The starting design was a 66-residue minibinder, modelled against an AB hydrolase-1 domain-containing protein.

Target sequence: MDTYADDLLQLFEQLDLKNVIMPRQERVLVGAVTPLMVQTEASPKANPLEVFDGFRTAMINDRAQFFLDVPSGPFFGFNRPGAKVSQGLIQSWYQQGMMCGFVDAYECIKVFSETDLTEDLKKIDIPVLVIHGDDDQVVPIQAAAYEAVKLLKNGRLVVVTGGPLALPNIGVDLVNQELSKFIEE

Starting binder sequence: GRYRVRVKPATPLPETPDDPDDTPGSVSRIVDSDTFVPEVQRLIDRYHRRFPMAQFAGTVIDIERQ

A model of the two together, with the target as the first chain:
């Protein structure tokens, strides 16, 4: 009798141990376009298609100037009055952008702006941390992170006050701090 | 502990990976918890260098315990 009970208890504990040992997966979204970047009637605060058409036109007209203008503008928040502009970040981004194939860079704008990930967000079963700047002028938080956290089964939101799109470059310490907390949970 | 960390854009890219461990549009690495922050920063820097346009879509960081 005691041997049978011990065998069953060990089986139940092995099942619990397998659940504890199984890889734990977590996802972090930083400044992400999800669910959908381009404006719709349901997301009036998103940027309209004309903005992304303007990016494509700018690339055609002067590719080098486009790759200087992007990091000089709202991408890093350097267009703000009194911004502490980093010429190092601007030049680094410019050089990386000019190493892209033109067709690939051009086509990426359509993919990023027009891909609807609403249903993909609903399907995520793992914990998701959403980090977004509330002064992101490219991907407004109202059309992105606020909507994404409503769609996620197990999502939570960290708002970076005054943050632009490029948080991994501008808000490095905060992003690192949140990542460290997330893996310790 | 050890983690597989993957950095990728929120929307899939059509680009072909250069590293056999990478899937299209992403970079990944197994990192130790002891050096997690500097290794993830190095991975994010590699991601930005390989896929500069991907930053418009925002950054996805997938973390899997090994």
């Amino acid at each position: 009798m005691d041997t049978y009970a011990d065998d069953l208890l060990q089986l139940f504990e092995q099942l619990d141990l397998k659940n504890v040992i199984m890889p734990r997966q977590e996802r972090v979204l930083v400044g992400a376009v999800t669910p959908l970047m381009v404006q719709t009637e349901a997301s009036p605060k998103a940027n309209p298609l004309e903005v992304f058409d303007g990016f494509r036109t700018a690339m055609i007209n002067d590719r080098a100037q486009f790759f200087l203008d992007v990091p000089s503008g709202p991408f890093f928040g350097f267009n703000r009055p009194g911004a502490k502009v980093s010429q190092g970040l601007i030049q680094s981004w410019y050089q990386q952008g000019m190493m892209c194939g033109f067709v690939d860079a051009y086509e990426c704008i359509k993919v990023f702006s027009e891909t609807d990930l609403t249903e993909d967000l609903k399907k995520i079963d793992i914990p998701v941390l959403v980090i977004h700047g509330d002064d992101d002028q490219v991907v407004p938080i109202q059309a992105a992170a606020y909507e994404a956290v409503k769609l996620l089964k197990n999502g939570r939101l960290v708002v970076v006050t005054g943050g632009p799109l490029a948080l991994p470059n501008i808000g490095v310490d905060l992003v690192n701090q949140e990542l460290s907390k997330f893996i310790e949970e | 502990g050890r983690y597989r960390v993957r950095v990728k854009p929120a929307t899939p890219l059509p680009e072909t990976p250069d590293d056999p461990d990478d899937t299209p549009g992403s970079v990944s690495r197994i990192v130790d918890s002891d050096t997690f922050v500097p290794e993830v920063q190095r991975l994010i820097d590699r991601y930005h260098r390989r896929f500069p346009m991907a930053q418009f879509a925002g950054t996805v960081i997938d973390i899997e315990r090994q």

The binder's third strand ran alongside the target's R24 to V30, joined by backbone hydrogen bonds. Its second helix set M53 and F56 into a hydrophobic patch that included the target's F67, W93, C108 and F112, while its first helix lay against the target's N176, L179 and I183. Every structure here, and every gain, loss or lack of change in binding, was computed rather than measured.

Round 1 made the binder swaps F36Y, P52D and R65N, which together were predicted to diminish binding. Y36 kept the old contacts, but D52 brought a charge to the target's uncharged Q96 and C100 and lost touch with G97. N65 retained the strand pairing but gave up arginine's hydrogen bond to the backbone of the target's I183. Either change could have contributed, and the starting design remained the current lead.

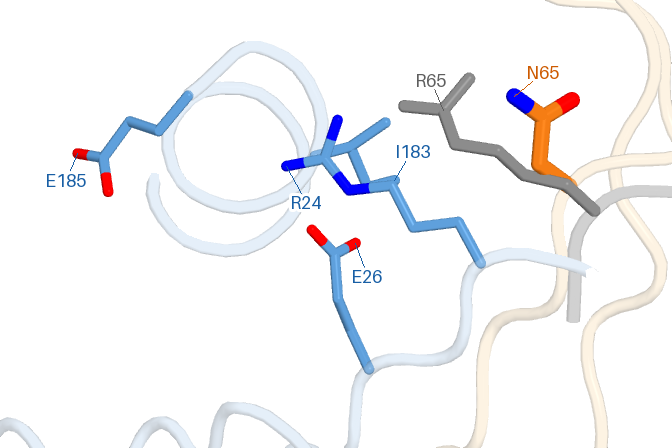
R65N near the target's R24, E26 and I183, with the old side chain gray, the new one orange and target residues blue. Dashes in these pictures mark polar contacts in a single prediction; only those that persist from model to model count as bonds in the text.

Round 2 combined P52F, F56I, G58V and T59R, and predicted binding fell sharply. In the second helix, F56 had touched the target's V70, F75, W93 and F112, whereas the smaller I56 reached only W93. F52 gained packing on the target's F67 and W93, and R59 on L165 and P168. Losing the ring at 56 plausibly outweighed those gains, and the set was dropped.

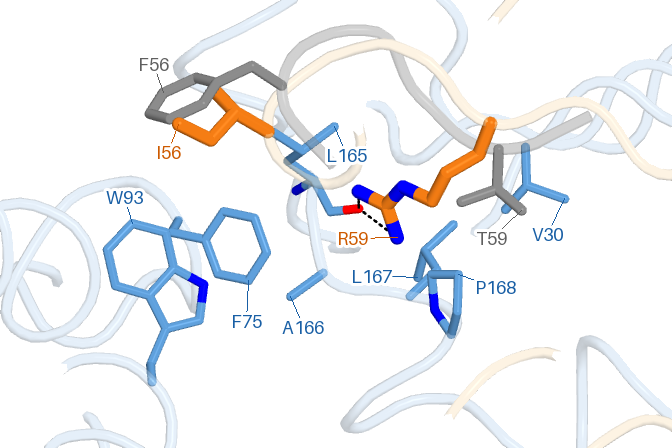
F56I and T59R with the target's V30, F75, W93, L165 and P168.

In round 3, E15R, H48Q and A54L were predicted to boost binding. In the first helix, Q48 hydrogen-bonded to the target's N169, which histidine had only grazed. In the second, L54 extended a nonpolar side chain onto the target's C108. R15, in the long loop, had no lasting contact. The polar match and the added packing were both reasonable explanations, and this variant became the current lead.

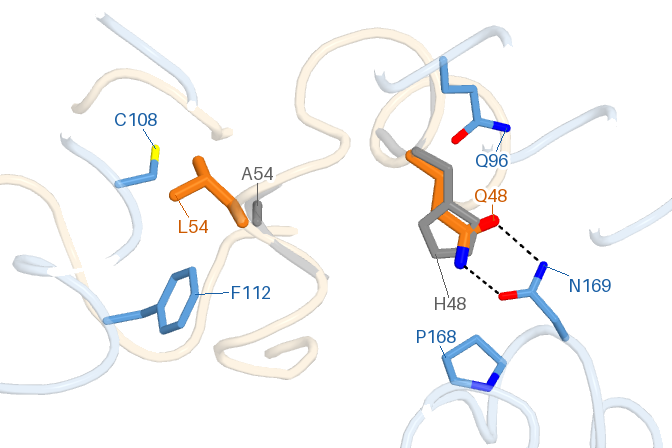
H48Q and A54L with the target's Q96, C108, F112 and N169.

Round 4 tried V37N and I61D, which were predicted to diminish binding greatly. V37 had rested on the target's N176, and I61, in the paired strand, on L179. The variant could not be placed reliably, so its contacts were unknown. Burying aspartate against a leucine was the likely problem, and neither swap was kept.

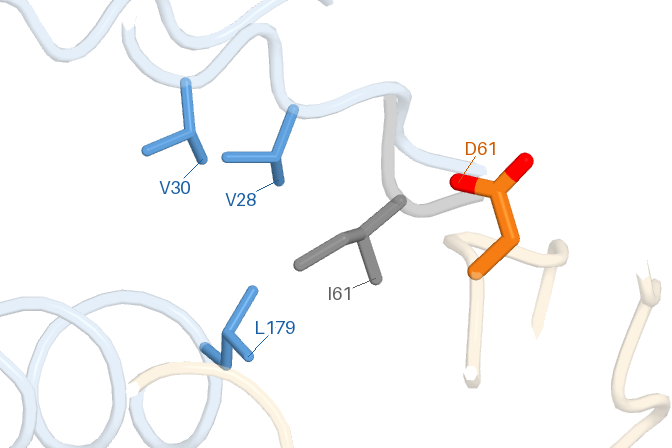
I61D with the target's V28, V30 and L179, the variant overlaid on the earlier design's pose.

P17I, G25N and V37Q, in round 5, left predicted binding about the same. Q37 still lay against the target's N176 and added a hydrogen bond to S180, but the binder's nearby Q41 lost its bond to N176, perhaps offsetting the gain. Neither loop swap engaged the target, and the current lead stood.

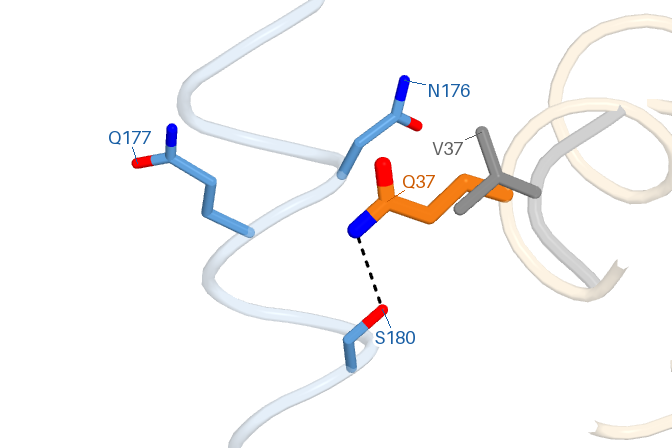
V37Q with the target's N176, Q177 and S180.

Round 6 joined P17I and V37Q with P12Q and D45N, a combination predicted to boost binding. Q37 again bonded to the target's S180, while N45 made no stable contact. Q12 gave up proline's packing on the target's L117, and the binder's L13 moved onto L117 and D120 and formed a backbone hydrogen bond to R27. Given round 5, removing P12 may have let the loop settle better, though no swap was isolated. All four were carried forward.

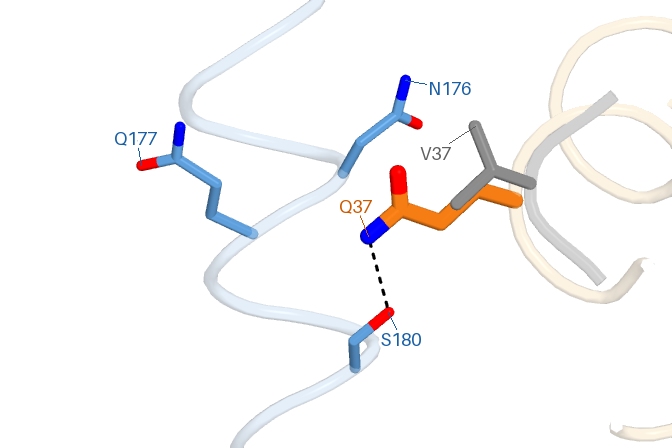
V37Q beside the target's helical residues N176, Q177 and S180.

For round 7 the swaps were L54W, F56L, I61S and E64T, and they were predicted to diminish binding. W54 spread across the target's C108, V111 and F112, and T64 kept a hydrogen bond to Q25. However, L56 no longer reached the target's F55, V70 or V138, and S61 lost the packing on L179. Shrinking those hydrophobic anchors probably cost more than tryptophan added, so the current lead was retained.

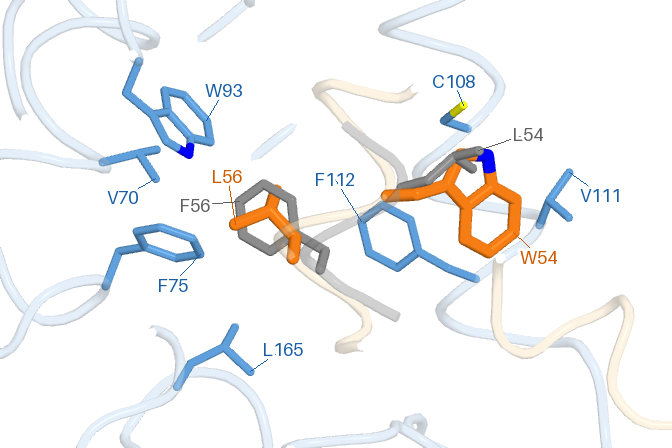
F56L and L54W with the target's V70, F75, W93, C108, V111 and F112.

Round 8, with P14S and T59L, brought no appreciable change in predicted binding. L59 kept the backbone bond to the target's V30 and added contact with P168, while S14 lost most of proline's packing on L117 and D120. The effects may have cancelled, and the pair was set aside.

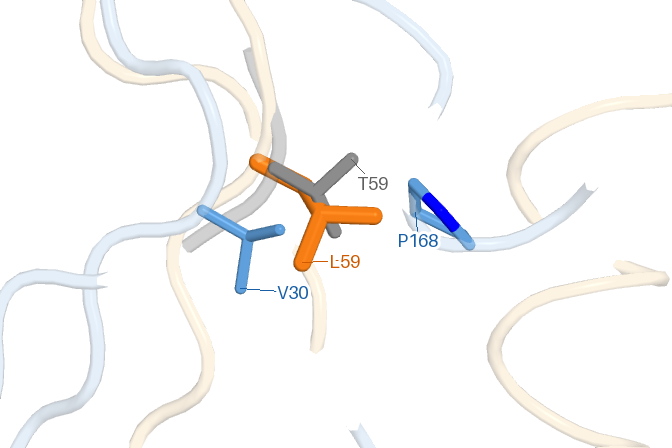
T59L with the target's V30 and P168.

Round 9 placed T59I, D62Y and I63R in the third strand, and a large loss of binding was predicted. The pose shifted, and the backbone bonds to the target's V30 and E26 disappeared. Y62 could not maintain aspartate's salt bridge to the target's R27, and R63 traded nonpolar packing on I183 for a bond to its backbone and a salt bridge to E26. These side chains had apparently helped hold the strand in register. The variant was discarded.

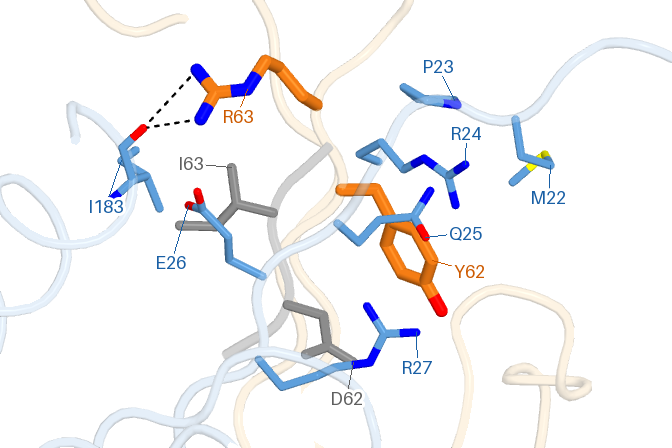
I63R and D62Y with the target's Q25, E26, R27 and I183, the old binder overlaid on the new pose.

In round 10, K8R, F56L, G58D and E64M were predicted to diminish binding severely. L56 again filled less of the aromatic pocket, M64 lost the hydrogen bond to the target's Q25, and R8 remained a positive charge near its R27. D58 pressed a carboxylate against the target's A32, where glycine had needed almost no room. With several plausible costs at once, none could be singled out, and the current lead stayed.

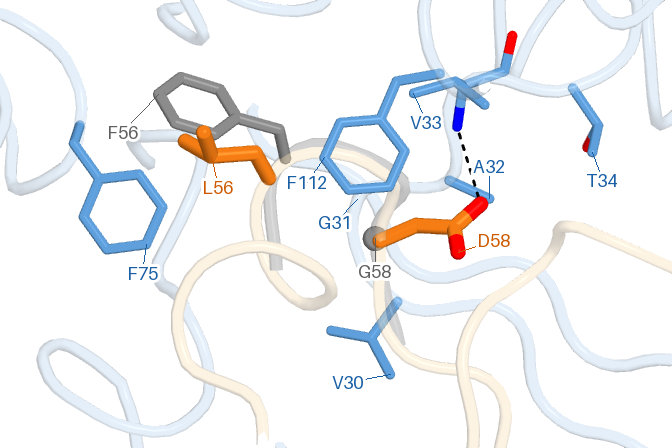
F56L and G58D with the target's G31, A32, V33, F75 and F112.

The loop swaps T16S and G25N, in round 11, were predicted to boost binding. S16 only brushed the target and N25 made no lasting contact, so their own contacts did not explain the result. The binder's R15, however, now formed a salt bridge and a backbone hydrogen bond with the target's D125, while L13 lost its backbone bond to R27. A repositioned loop was the likely benefit, and this design became the current lead.

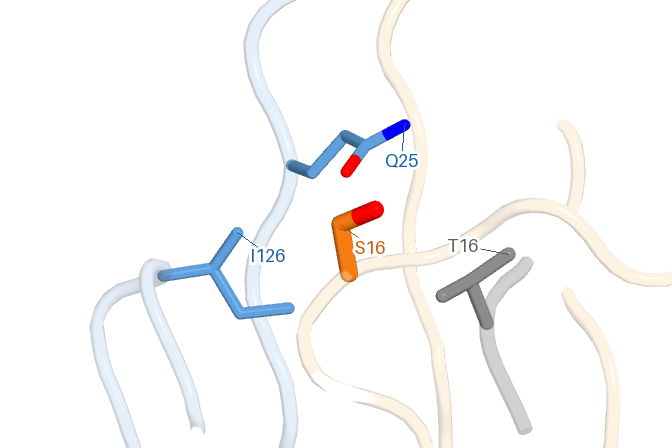
T16S with the target's Q25 and I126, the old binder overlaid on the new pose.

Round 12 introduced T11V and A57M, which were predicted to diminish binding. V11 slid from the target's F112 toward T115 and L117, while M57 kept its backbone bond to V33 and reached F112. The binder's L13 lost contact with the target's R27 and T34. The bulkier residue at 57 may have crowded the loop, and neither swap was adopted.

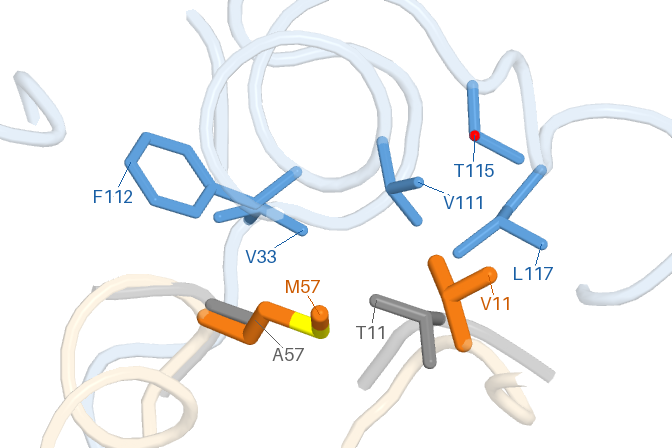
A57M and T11V with the target's V33, V111, F112, T115 and L117.

Predicted binding was essentially unchanged by R15P, I17L, Q37A and T59I in round 13. P15 lost the salt bridge to the target's D125 but kept the backbone bond, and L17 reproduced isoleucine's contacts with Q25 and I126. A37 gave up the bond to the target's S180, while I59 added packing on V30 and P168. Those lost side-chain bonds therefore seemed dispensable here, and T59I alone seemed unlikely to explain round 9. The current lead was kept.

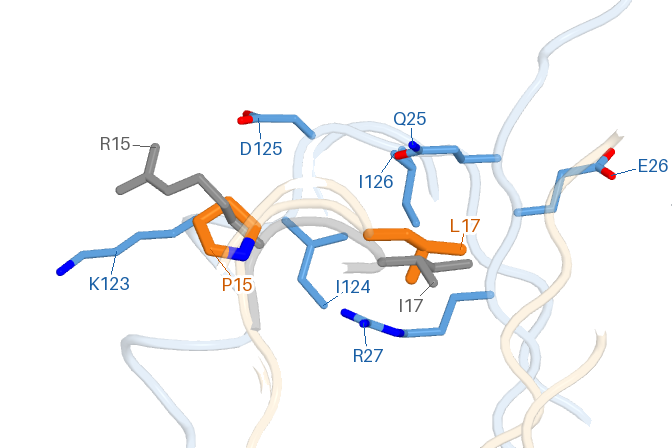
R15P and I17L with the target's Q25, K123, D125 and I126.

Round 14 tested P52I and E64D, with a neutral effect on predicted binding. I52 preserved proline's contacts and added the target's W93, consistent with room for a moderate nonpolar side chain. D64 exchanged a hydrogen bond to the target's Q25 for a salt bridge to R24. The pair was not carried forward.

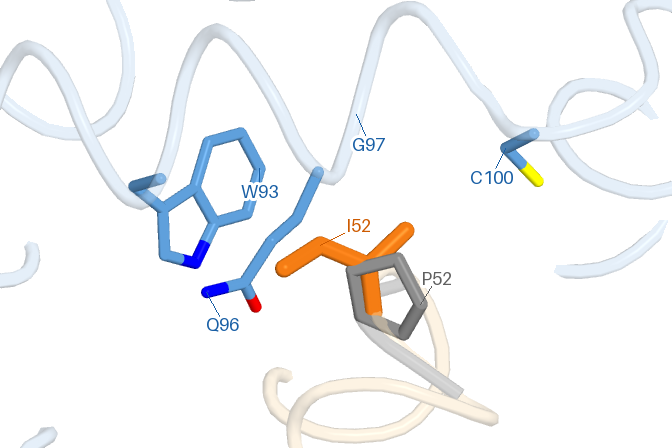
P52I with the target's W93, Q96, G97 and C100.

A57L and R65Q, in round 15, were predicted to diminish binding. L57 reached the target's F112, while the binder's T11 lost both V111 and F112, again suggesting crowding. Q65, like N65 earlier, lacked the hydrogen bond to the backbone of the target's I183, and removing the like charge near R24 did not appear to compensate. The current lead held.

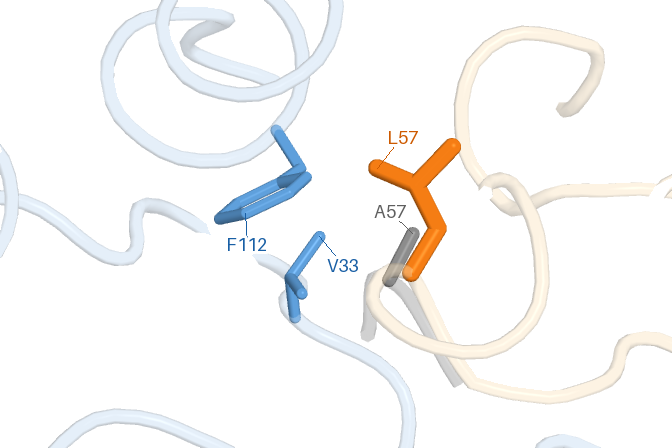
A57L with the target's V33 and F112.

Round 16 brought together L13S, I44L, R49T and A57L, and predicted binding dropped steeply. The loop's L13 had nestled among the target's R27, T34, L117, L121 and I124, a largely nonpolar site that serine left almost empty. T49 lost most of the contact with the target's Q96, L44 changed little, and L57 again accompanied displacement of the binder's T11. Losing L13 probably deepened the decline, and the set was dropped.

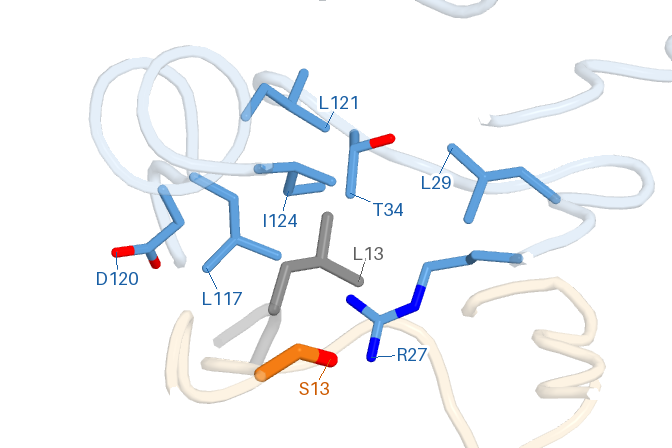
L13S with the target's R27, T34, L117, L121 and I124.

In round 17, L13R, R15K, I17N and Q41R were predicted to diminish binding. R13 formed a salt bridge with the target's D120 but lost most of leucine's packing, and K15 and N17 no longer held the target at all. R41, in the first helix, gained a salt bridge to the target's D173. The new charge pairs seemingly could not replace a well-seated loop, and the swaps were not kept.

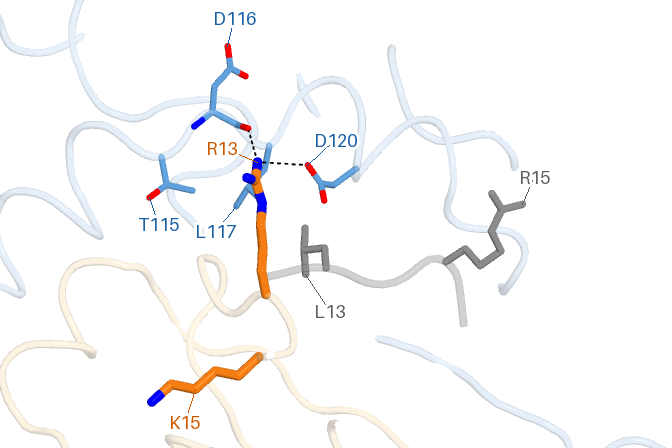
L13R and R15K with the target's D116, L117 and D120, the old binder overlaid on the new pose.

The best design overall came from round 11 and carried P12Q, E15R, T16S, P17I, G25N, V37Q, D45N, H48Q and A54L. It was predicted to bind far better than the start, with a confidently modelled interface.

Final binder sequence: GRYRVRVKPATQLPRSIDDPDDTPNSVSRIVDSDTFQPEVQRLINRYQRRFPMLQFAGTVIDIERQ

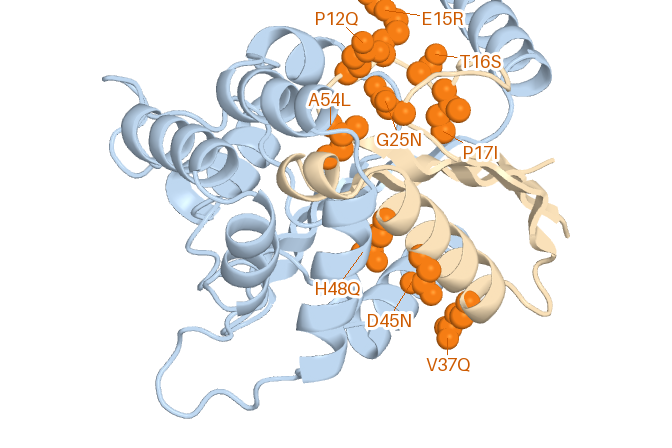
The whole final complex, with the target pale blue, the binder pale orange and side chains that differ from the start as orange spheres.

For this target, the predictions favored an intact binder strand paired with the target's R24 to V30, with hydrophobic I61 and I63 on L179 and I183, acidic D62 opposite R27, and R65 reaching the backbone of I183. In the second helix, they favored a full phenylalanine ring at 56 beside nonpolar M53 and L54, with small residues at 57 and 58. The favored loop buried L13 near the target's L117, L121 and I124 and laid an aliphatic residue at 17 against I126. Glutamines at binder positions 37 and 48 suited the target's polar S180 and N169, though the former seemed optional, and 52 and 59 tolerated some aliphatic replacements. Since swaps always came in groups, these preferences remained inferences. The predictions argued against shrinking the hydrophobic anchors, replacing them with polar or charged residues, or enlarging 57, even where new contacts appeared in return.